Biochemist: The target is a 3-hydroxyacyl-ACP dehydratase from Desulfovibrionaceae, an enzyme of fatty acid synthesis.

Target sequence: MISLETAVRAAGSPLHLTENGFEKTFVFPPDFVGFDGHFPGAPILPAVVQLMAGAQAAAEALSQLRAGHYTVSGVMRAKFLKPVEPDEQLVVTGTLTEDGAAPYAVVRILSGEDAVSHFRVTFSEVKP

Starting minibinder: QEFEVDVSYSEVLEIAKILEKNPGDYEAFIKSLKEAFKEKNIDKKTYRDAALLVFVYYERFRKR

This is the structural model for those sequences.
Amino acid sequence: MISLETAVRAAGSPLHLTENGFEKTFVFPPDFVGFDGHFPGAPILPAVVQLMAGAQAAAEALSQLRAGHYTVSGVMRAKFLKPVEPDEQLVVTGTLTEDGAAPYAVVRILSGEDAVSHFRVTFSEVKP
Amino acid sequence: QEFEVDVSYSEVLEIAKILEKNPGDYEAFIKSLKEAFKEKNIDKKTYRDAALLVFVYYERFRKR
């Protein structure tokens, strides 16, 4: 069985850089490991999986747009607005915000026109 | 009235690993989460926020 992190990465489409940010889509099929036991008879994507999808997309975008090496350090102000069922097409969209000190990404996850979750992804610079 | 969660990414990854080890067993997951965070001396709020990352919709979507 592959890890959740690897399974989430495999569920993502290629990243698209947009004029104002980035976009990546994810689809989690009914047999995705993250639905195991969550919940019997009513599969709902765990919030932690949504955070991993957003963090992976944001980190990929940052690596293409900034010199230097960064790791994801955390997630802030995460809110979960609507449950996600299997086979929903999720659009992870975000912008990279630079306040001079350290970058962060403002991320939204959408299913159709519905906002599913939103949060901020923070980064730490890794020295060589 | 929705909750806001702040969490380190190392905690996100640890929660994911605990979930992988305890599929389909809510009580085992809660026990494992408590043990992992107790060893790291993590405060009560952070612990509550970690649990919410798995069970935020539990009461709404637990079926009849």

What is the site like?

Structural biologist: Target strand residues V72 to F80 offer backbone hydrogen bonds beside a hydrophobic patch of V48, L51 and M52. The N-terminus and the loop from D36 to F39 flank that patch. All the structures and binding effects here are computed, and none is measured.

Biochemist: What does the first step, E4Q+L53A in the binder, do?

Structural biologist: It is predicted to be damaging. Binder L53, in the third helix, packs against target V48, L51 and F80 and hydrogen-bonds backbone to backbone with A47 and V48. Alanine keeps none of this, perhaps because the larger side chain seats the backbone. Glutamine at loop position 4 also gives up a salt bridge to target K79, so either mutation could be responsible.

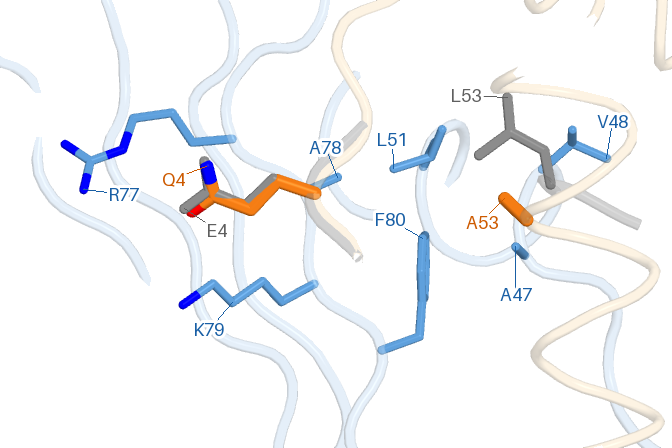
E4Q+L53A near target V48, L51, K79 and F80, with old side chains gray, new ones orange and target residues blue. Throughout, dashed lines are the polar contacts of just the one model drawn; the text goes by what most predictions agree on, which may be fewer bonds.

Biochemist: And V54I+F55Y?

Structural biologist: That pair is predicted to be tolerated, with no real change, so the starting design remains the parent. In the third helix, position 54 loses its backbone hydrogen bond to target H38, and tyrosine fails to keep F55's packing on target F39. Neither contact appears essential here.

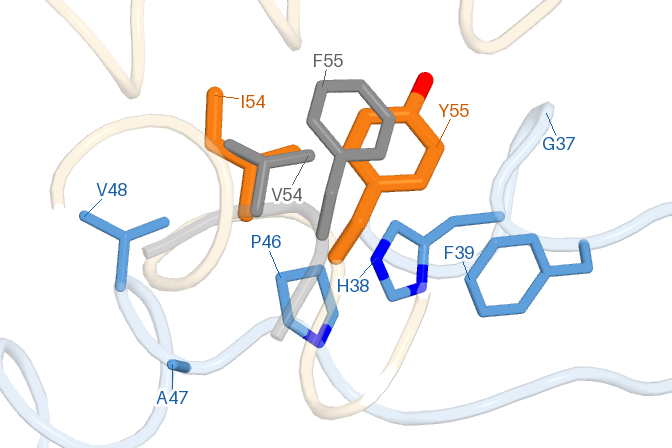
V54I+F55Y beside target H38 and F39.

Biochemist: What about F55M+V56P?

Structural biologist: Again the prediction is tolerated, with no gain to carry forward. Methionine has no stable contact, and binder Y58 also leaves target F39. Proline packs on target A47, which the loop valine only grazes, and may offset the losses.

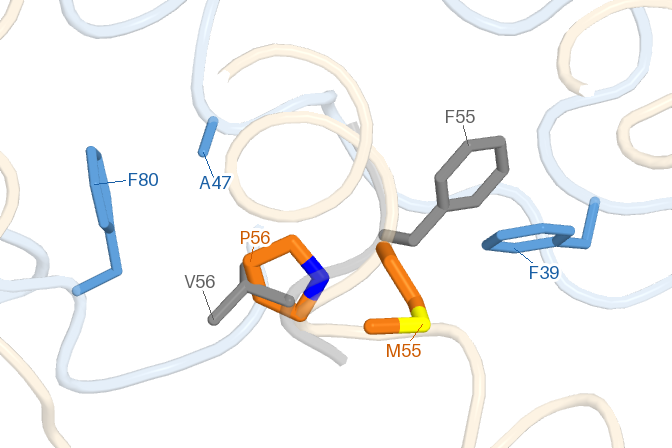
F55M+V56P with target F39, A47 and F80.

Biochemist: How does D6T+E20Q+V56Q fare?

Structural biologist: It is predicted to be advantageous and becomes the parent. On the binder's strand, T6 keeps the hydrogen bond to target R77's backbone and adds packing on M76, plausibly through its methyl group. Q20, in the first helix, still bonds to target L4's backbone and now reaches that of I2; an amide can donate hydrogen bonds where a carboxylate cannot. Q56 only brushes target F80. The mutations arrive together, so none gets sole credit.

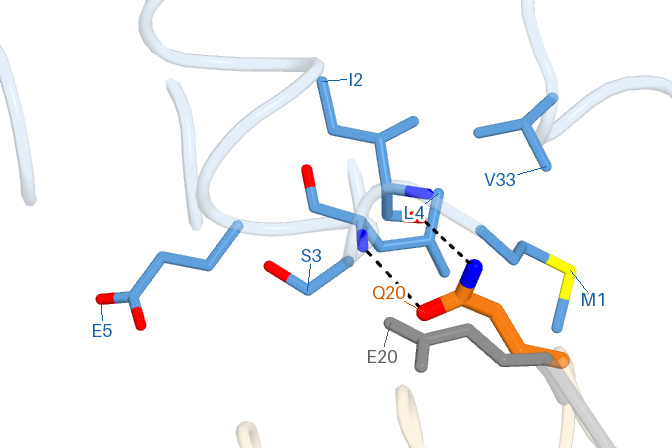
E20Q beside target I2, S3 and L4.

Biochemist: Next is V7I+Y9A+Y58V.

Structural biologist: The predicted effect is severely damaging. Binder Y9, early in the first helix, lies against target A55, V72 and S73. Alanine keeps the backbone bond to S73 but no longer reaches A55, and binder T6 loses its bond to target R77. I7 and V58 retain their predecessors' contacts, so I suspect the missing ring.

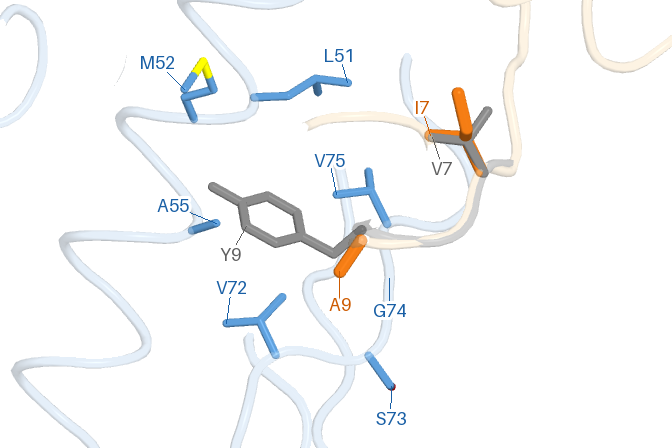
Y9A+V7I near target A55, V72, S73 and V75.

Biochemist: What happens with V12A+L13V+L19S?

Structural biologist: It is predicted to be severely damaging, with no reliable placement of the binder. In the parent's first helix, V12 packs on target M52, L13 grazes it, and L19 covers target L4 and P46. Shrinking all three, and making one polar, probably strips the helix of its hydrophobic face.

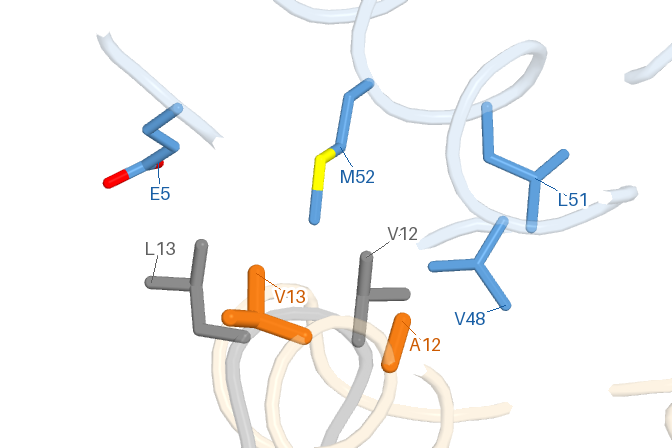
V12A+L13V near target V48, L51 and M52.

Biochemist: And E4R+Y9D+F61E?

Structural biologist: Also severely damaging in the prediction, and the binding mode is uncertain. Arginine would bring positive charge beside target R77 and K79. The acids replace rings on largely nonpolar surfaces: Y9 by target A55 and V72, and F61, in the last helix, on target F39, A42 and I44. Any of these could be costly.

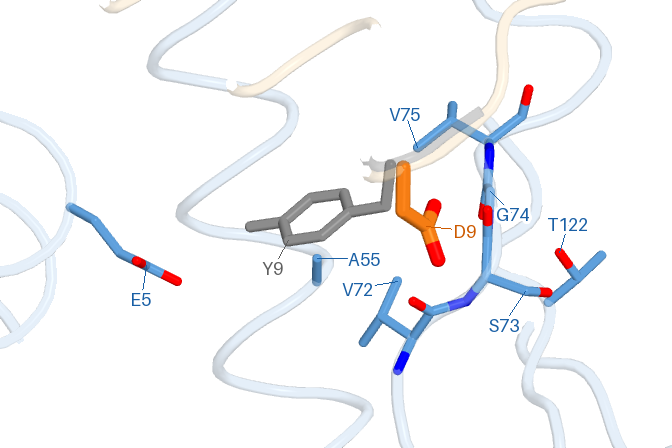
Y9D near target A55, V72 and S73, with the variant laid onto the parent's pose.

Biochemist: What does Y9L+L19F do?

Structural biologist: It is predicted to be highly damaging, leaving no trustworthy pose. Both positions stay hydrophobic, which suggests that shape matters too. Leucine may not replace the flat ring against target A55 and V72, or phenylalanine may crowd target L4 and P46.

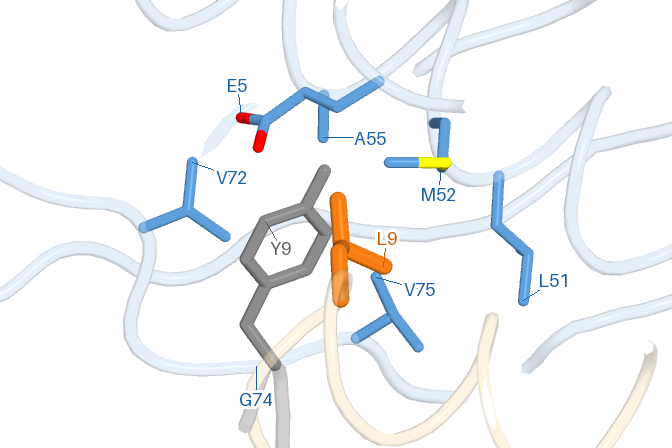
Y9L near target M52, A55 and V72.

Biochemist: How about Q1D+V7I?

Structural biologist: This is predicted to be tolerated, and the parent stays. The binder's first residue has no lasting contact in either form. Position 7 pairs with target V75 through its backbone, which isoleucine, another strand-favoring residue, preserves. That makes V7I an unlikely cause of the damage in step 5.

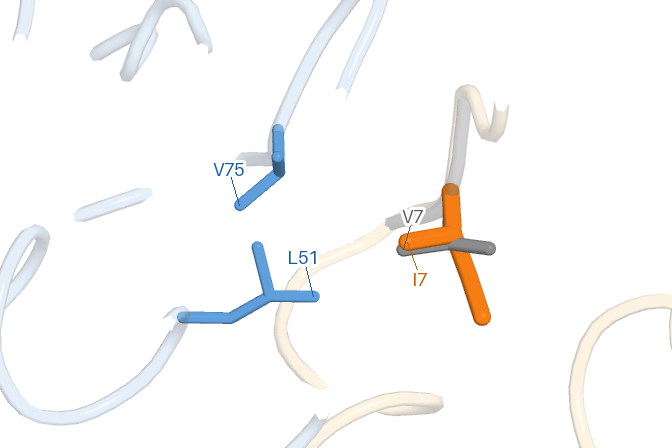
V7I beside target L51 and V75.

Biochemist: Then P23N+L53F?

Structural biologist: The prediction is damaging. Binder loop residue P23 rests on target D36, which asparagine hardly reaches. F53 packs on target A47 and F80 but loses L51 and the backbone bonds to A47 and V48, while neighboring V54 loses its bond to target H38. The ring may be too bulky to let this segment settle.

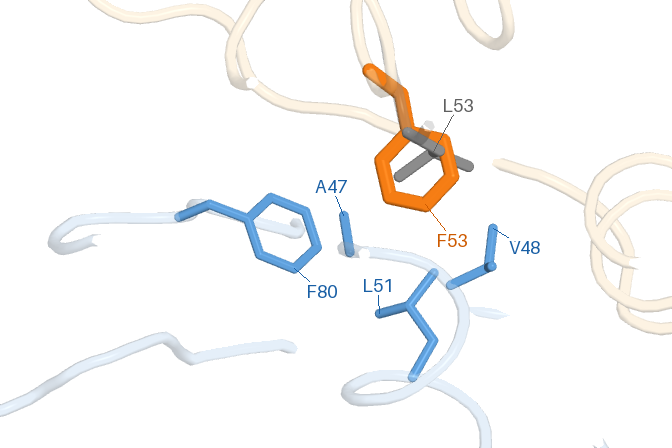
L53F among target A47, V48, L51 and F80.

Biochemist: What of L13I+Q20S+L53F?

Structural biologist: It is predicted to be severely damaging, with no dependable pose to inspect. Beyond the suspect phenylalanine, serine is probably too short to reproduce Q20's bonds to the backbone of target I2 and L4. Isoleucine changes a residue that only skims target E5 and M52. Their shares cannot be separated.

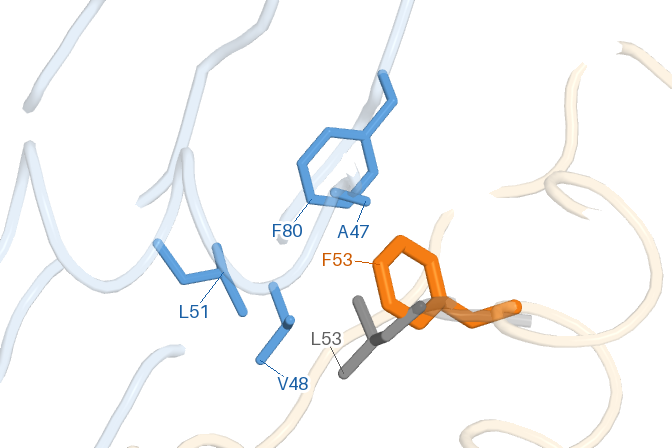
L53F near target V48, L51 and F80, with the variant laid onto the parent's pose.

Biochemist: And V7S+Y9K+F61I?

Structural biologist: Severely damaging is the prediction, and the binder finds no convincing position. Serine could weaken the strand that pairs with target V75, lysine puts a charge by target A55 and V72, and isoleucine removes the ring from target F39 and I44.

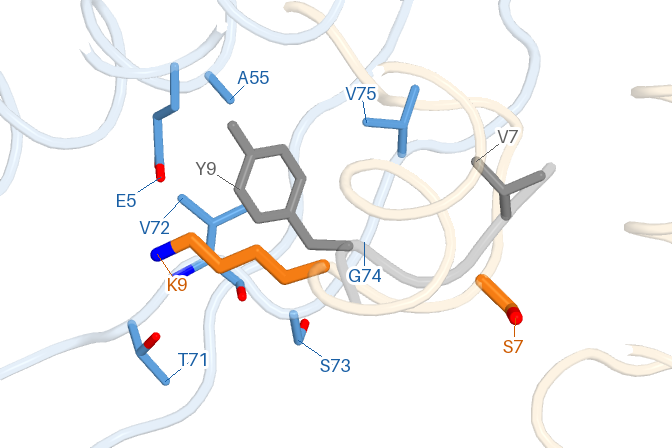
Y9K+V7S near target A55, V72 and V75, with the variant laid onto the parent's pose.

Biochemist: Where does E4D+F55Q leave things?

Structural biologist: It is predicted to be damaging. The shorter aspartate still touches target R77 but no longer K79, and glutamine leaves target F39. Losing that F39 contact is tolerated in steps 2 and 3, so the more telling change may be indirect: binder L53 and V54 lose their backbone bonds to target A47, V48 and H38.

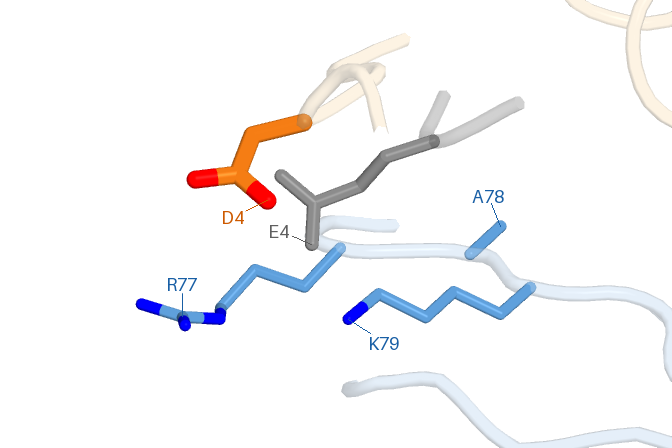
E4D beside target R77 and K79.

Biochemist: What about F3H+E4Q+Q20F?

Structural biologist: That combination is predicted to be very damaging, with no credible pose. Binder F3 packs on target F80, and histidine is more polar. Q4 removes the acid beside target R77 and K79, and the F20 side chain cannot hydrogen-bond to the target's N-terminal backbone. Each is a plausible contributor.

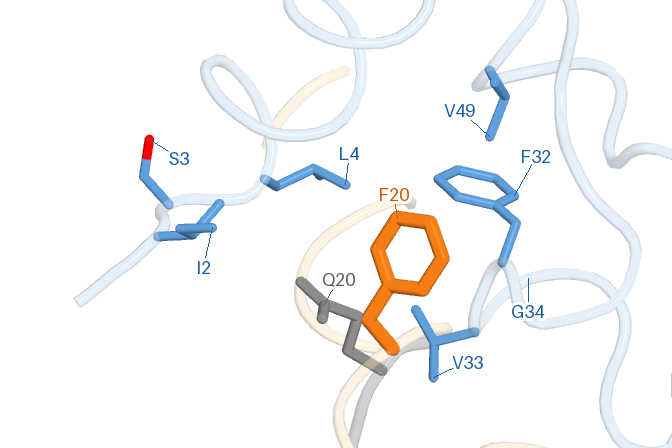
Q20F near target I2, S3 and L4.

Biochemist: And E2L+Y9E+F61D?

Structural biologist: It is predicted to be severely damaging, and the placement is unreliable. Binder E2 only brushes target L81, so the likelier cause is acids replacing the rings that cover target A55 and V72, and F39 and I44. Every step that replaces Y9 fares very badly, though none changes it alone.

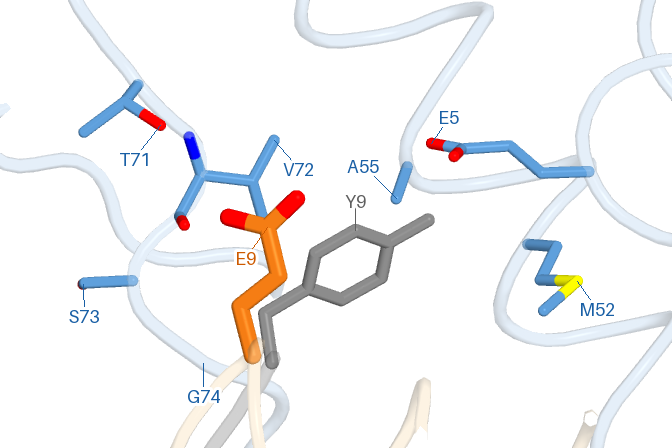
Y9E near target A55, V72 and S73, with the variant laid onto the parent's pose.

Biochemist: What comes of V7I+N41G+K63Y?

Structural biologist: It is predicted to be advantageous, and all three pass into the new parent. The contacts don't explain why. I7 keeps the backbone pairing with target V75, and binder loop positions 41 and 63 have no stable target contact before or after. Since V7I brings no gain in step 9, the other two may help, perhaps through the binder's own fold.

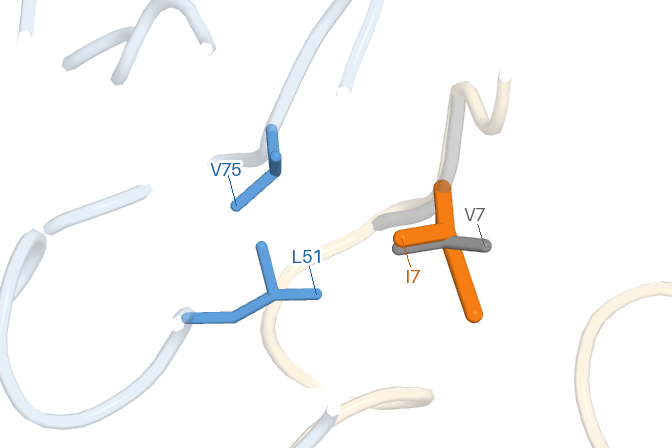
V7I next to target L51 and V75.

Biochemist: How does I15V+Y57S do?

Structural biologist: The predicted effect is advantageous, making this the parent. V15, in the first helix, still packs on target V48, while serine gives up the loop tyrosine's packing on target I44 and P83. Elsewhere, binder Y26 gains packing and a hydrogen bond at target G37, and binder E2 forms a salt bridge with target K79. Smaller side chains may let the binder settle differently.

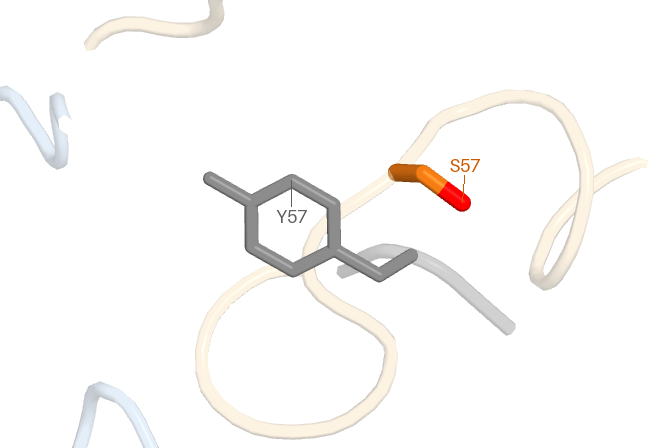
Y57S, with the old binder laid onto the new pose and no target residue close enough to be drawn.

Biochemist: And V15I+V54A+F55A?

Structural biologist: It is predicted to be severely damaging. I15 still touches target V48, but A54 loses the backbone bond to target H38, and A55 lacks even F55's light touch on target F39. Binder Y26 leaves target G37, and binder F3 leaves target F80. The alanines may undermine the third helix's packing, or the restored isoleucine may undo the previous adjustment.

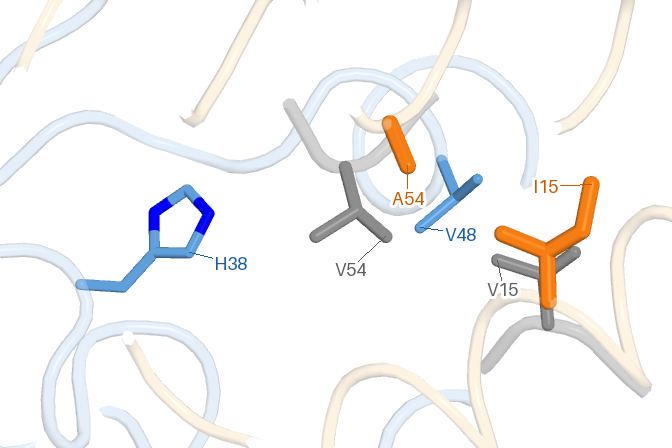
V54A+V15I near target H38 and V48.

Biochemist: Which design comes out best overall?

Structural biologist: The parent from step 17, carrying D6T+V7I+I15V+E20Q+N41G+V56Q+Y57S+K63Y. It is predicted to be far better than the start, with a confidently modelled interface.

Final sequence: QEFEVTISYSEVLEVAKILQKNPGDYEAFIKSLKEAFKEKGIDKKTYRDAALLVFQSYERFRYR

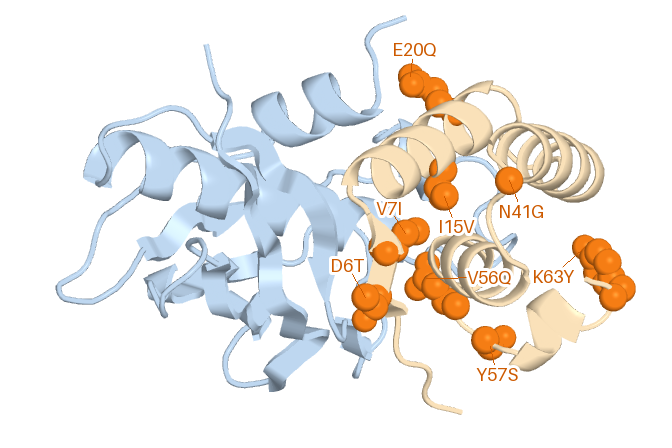
The final complex, with the target pale blue, the binder pale orange and side chains that differ from the start as orange spheres.

Biochemist: So what does this target want from a binder?

Structural biologist: The predictions favor backbone pairing from binder positions 5, 7 and 9 to target S73, V75, R77 and A78, with valine or isoleucine at 7 and tyrosine at 9. Threonine suits position 6 beside target M76, and glutamates at 2 and 4 suit target R77 and K79.

They also favor compact nonpolar residues at binder 12, 15, 16 and 19 over target L4, P46, V48, L51 and M52, and glutamine at 20 for the target's N-terminal backbone. Leucine at 53 fits against target V48, L51 and F80, while Y26 and the backbone of V54 engage target G37 and H38. Position 57 can be small.

Avoid replacing Y9, shrinking or enlarging L53, putting charges on the nonpolar patches, or trimming several hydrophobic residues together. These preferences are inferred from combined mutations, so they are firmer for groups of positions than for any single residue.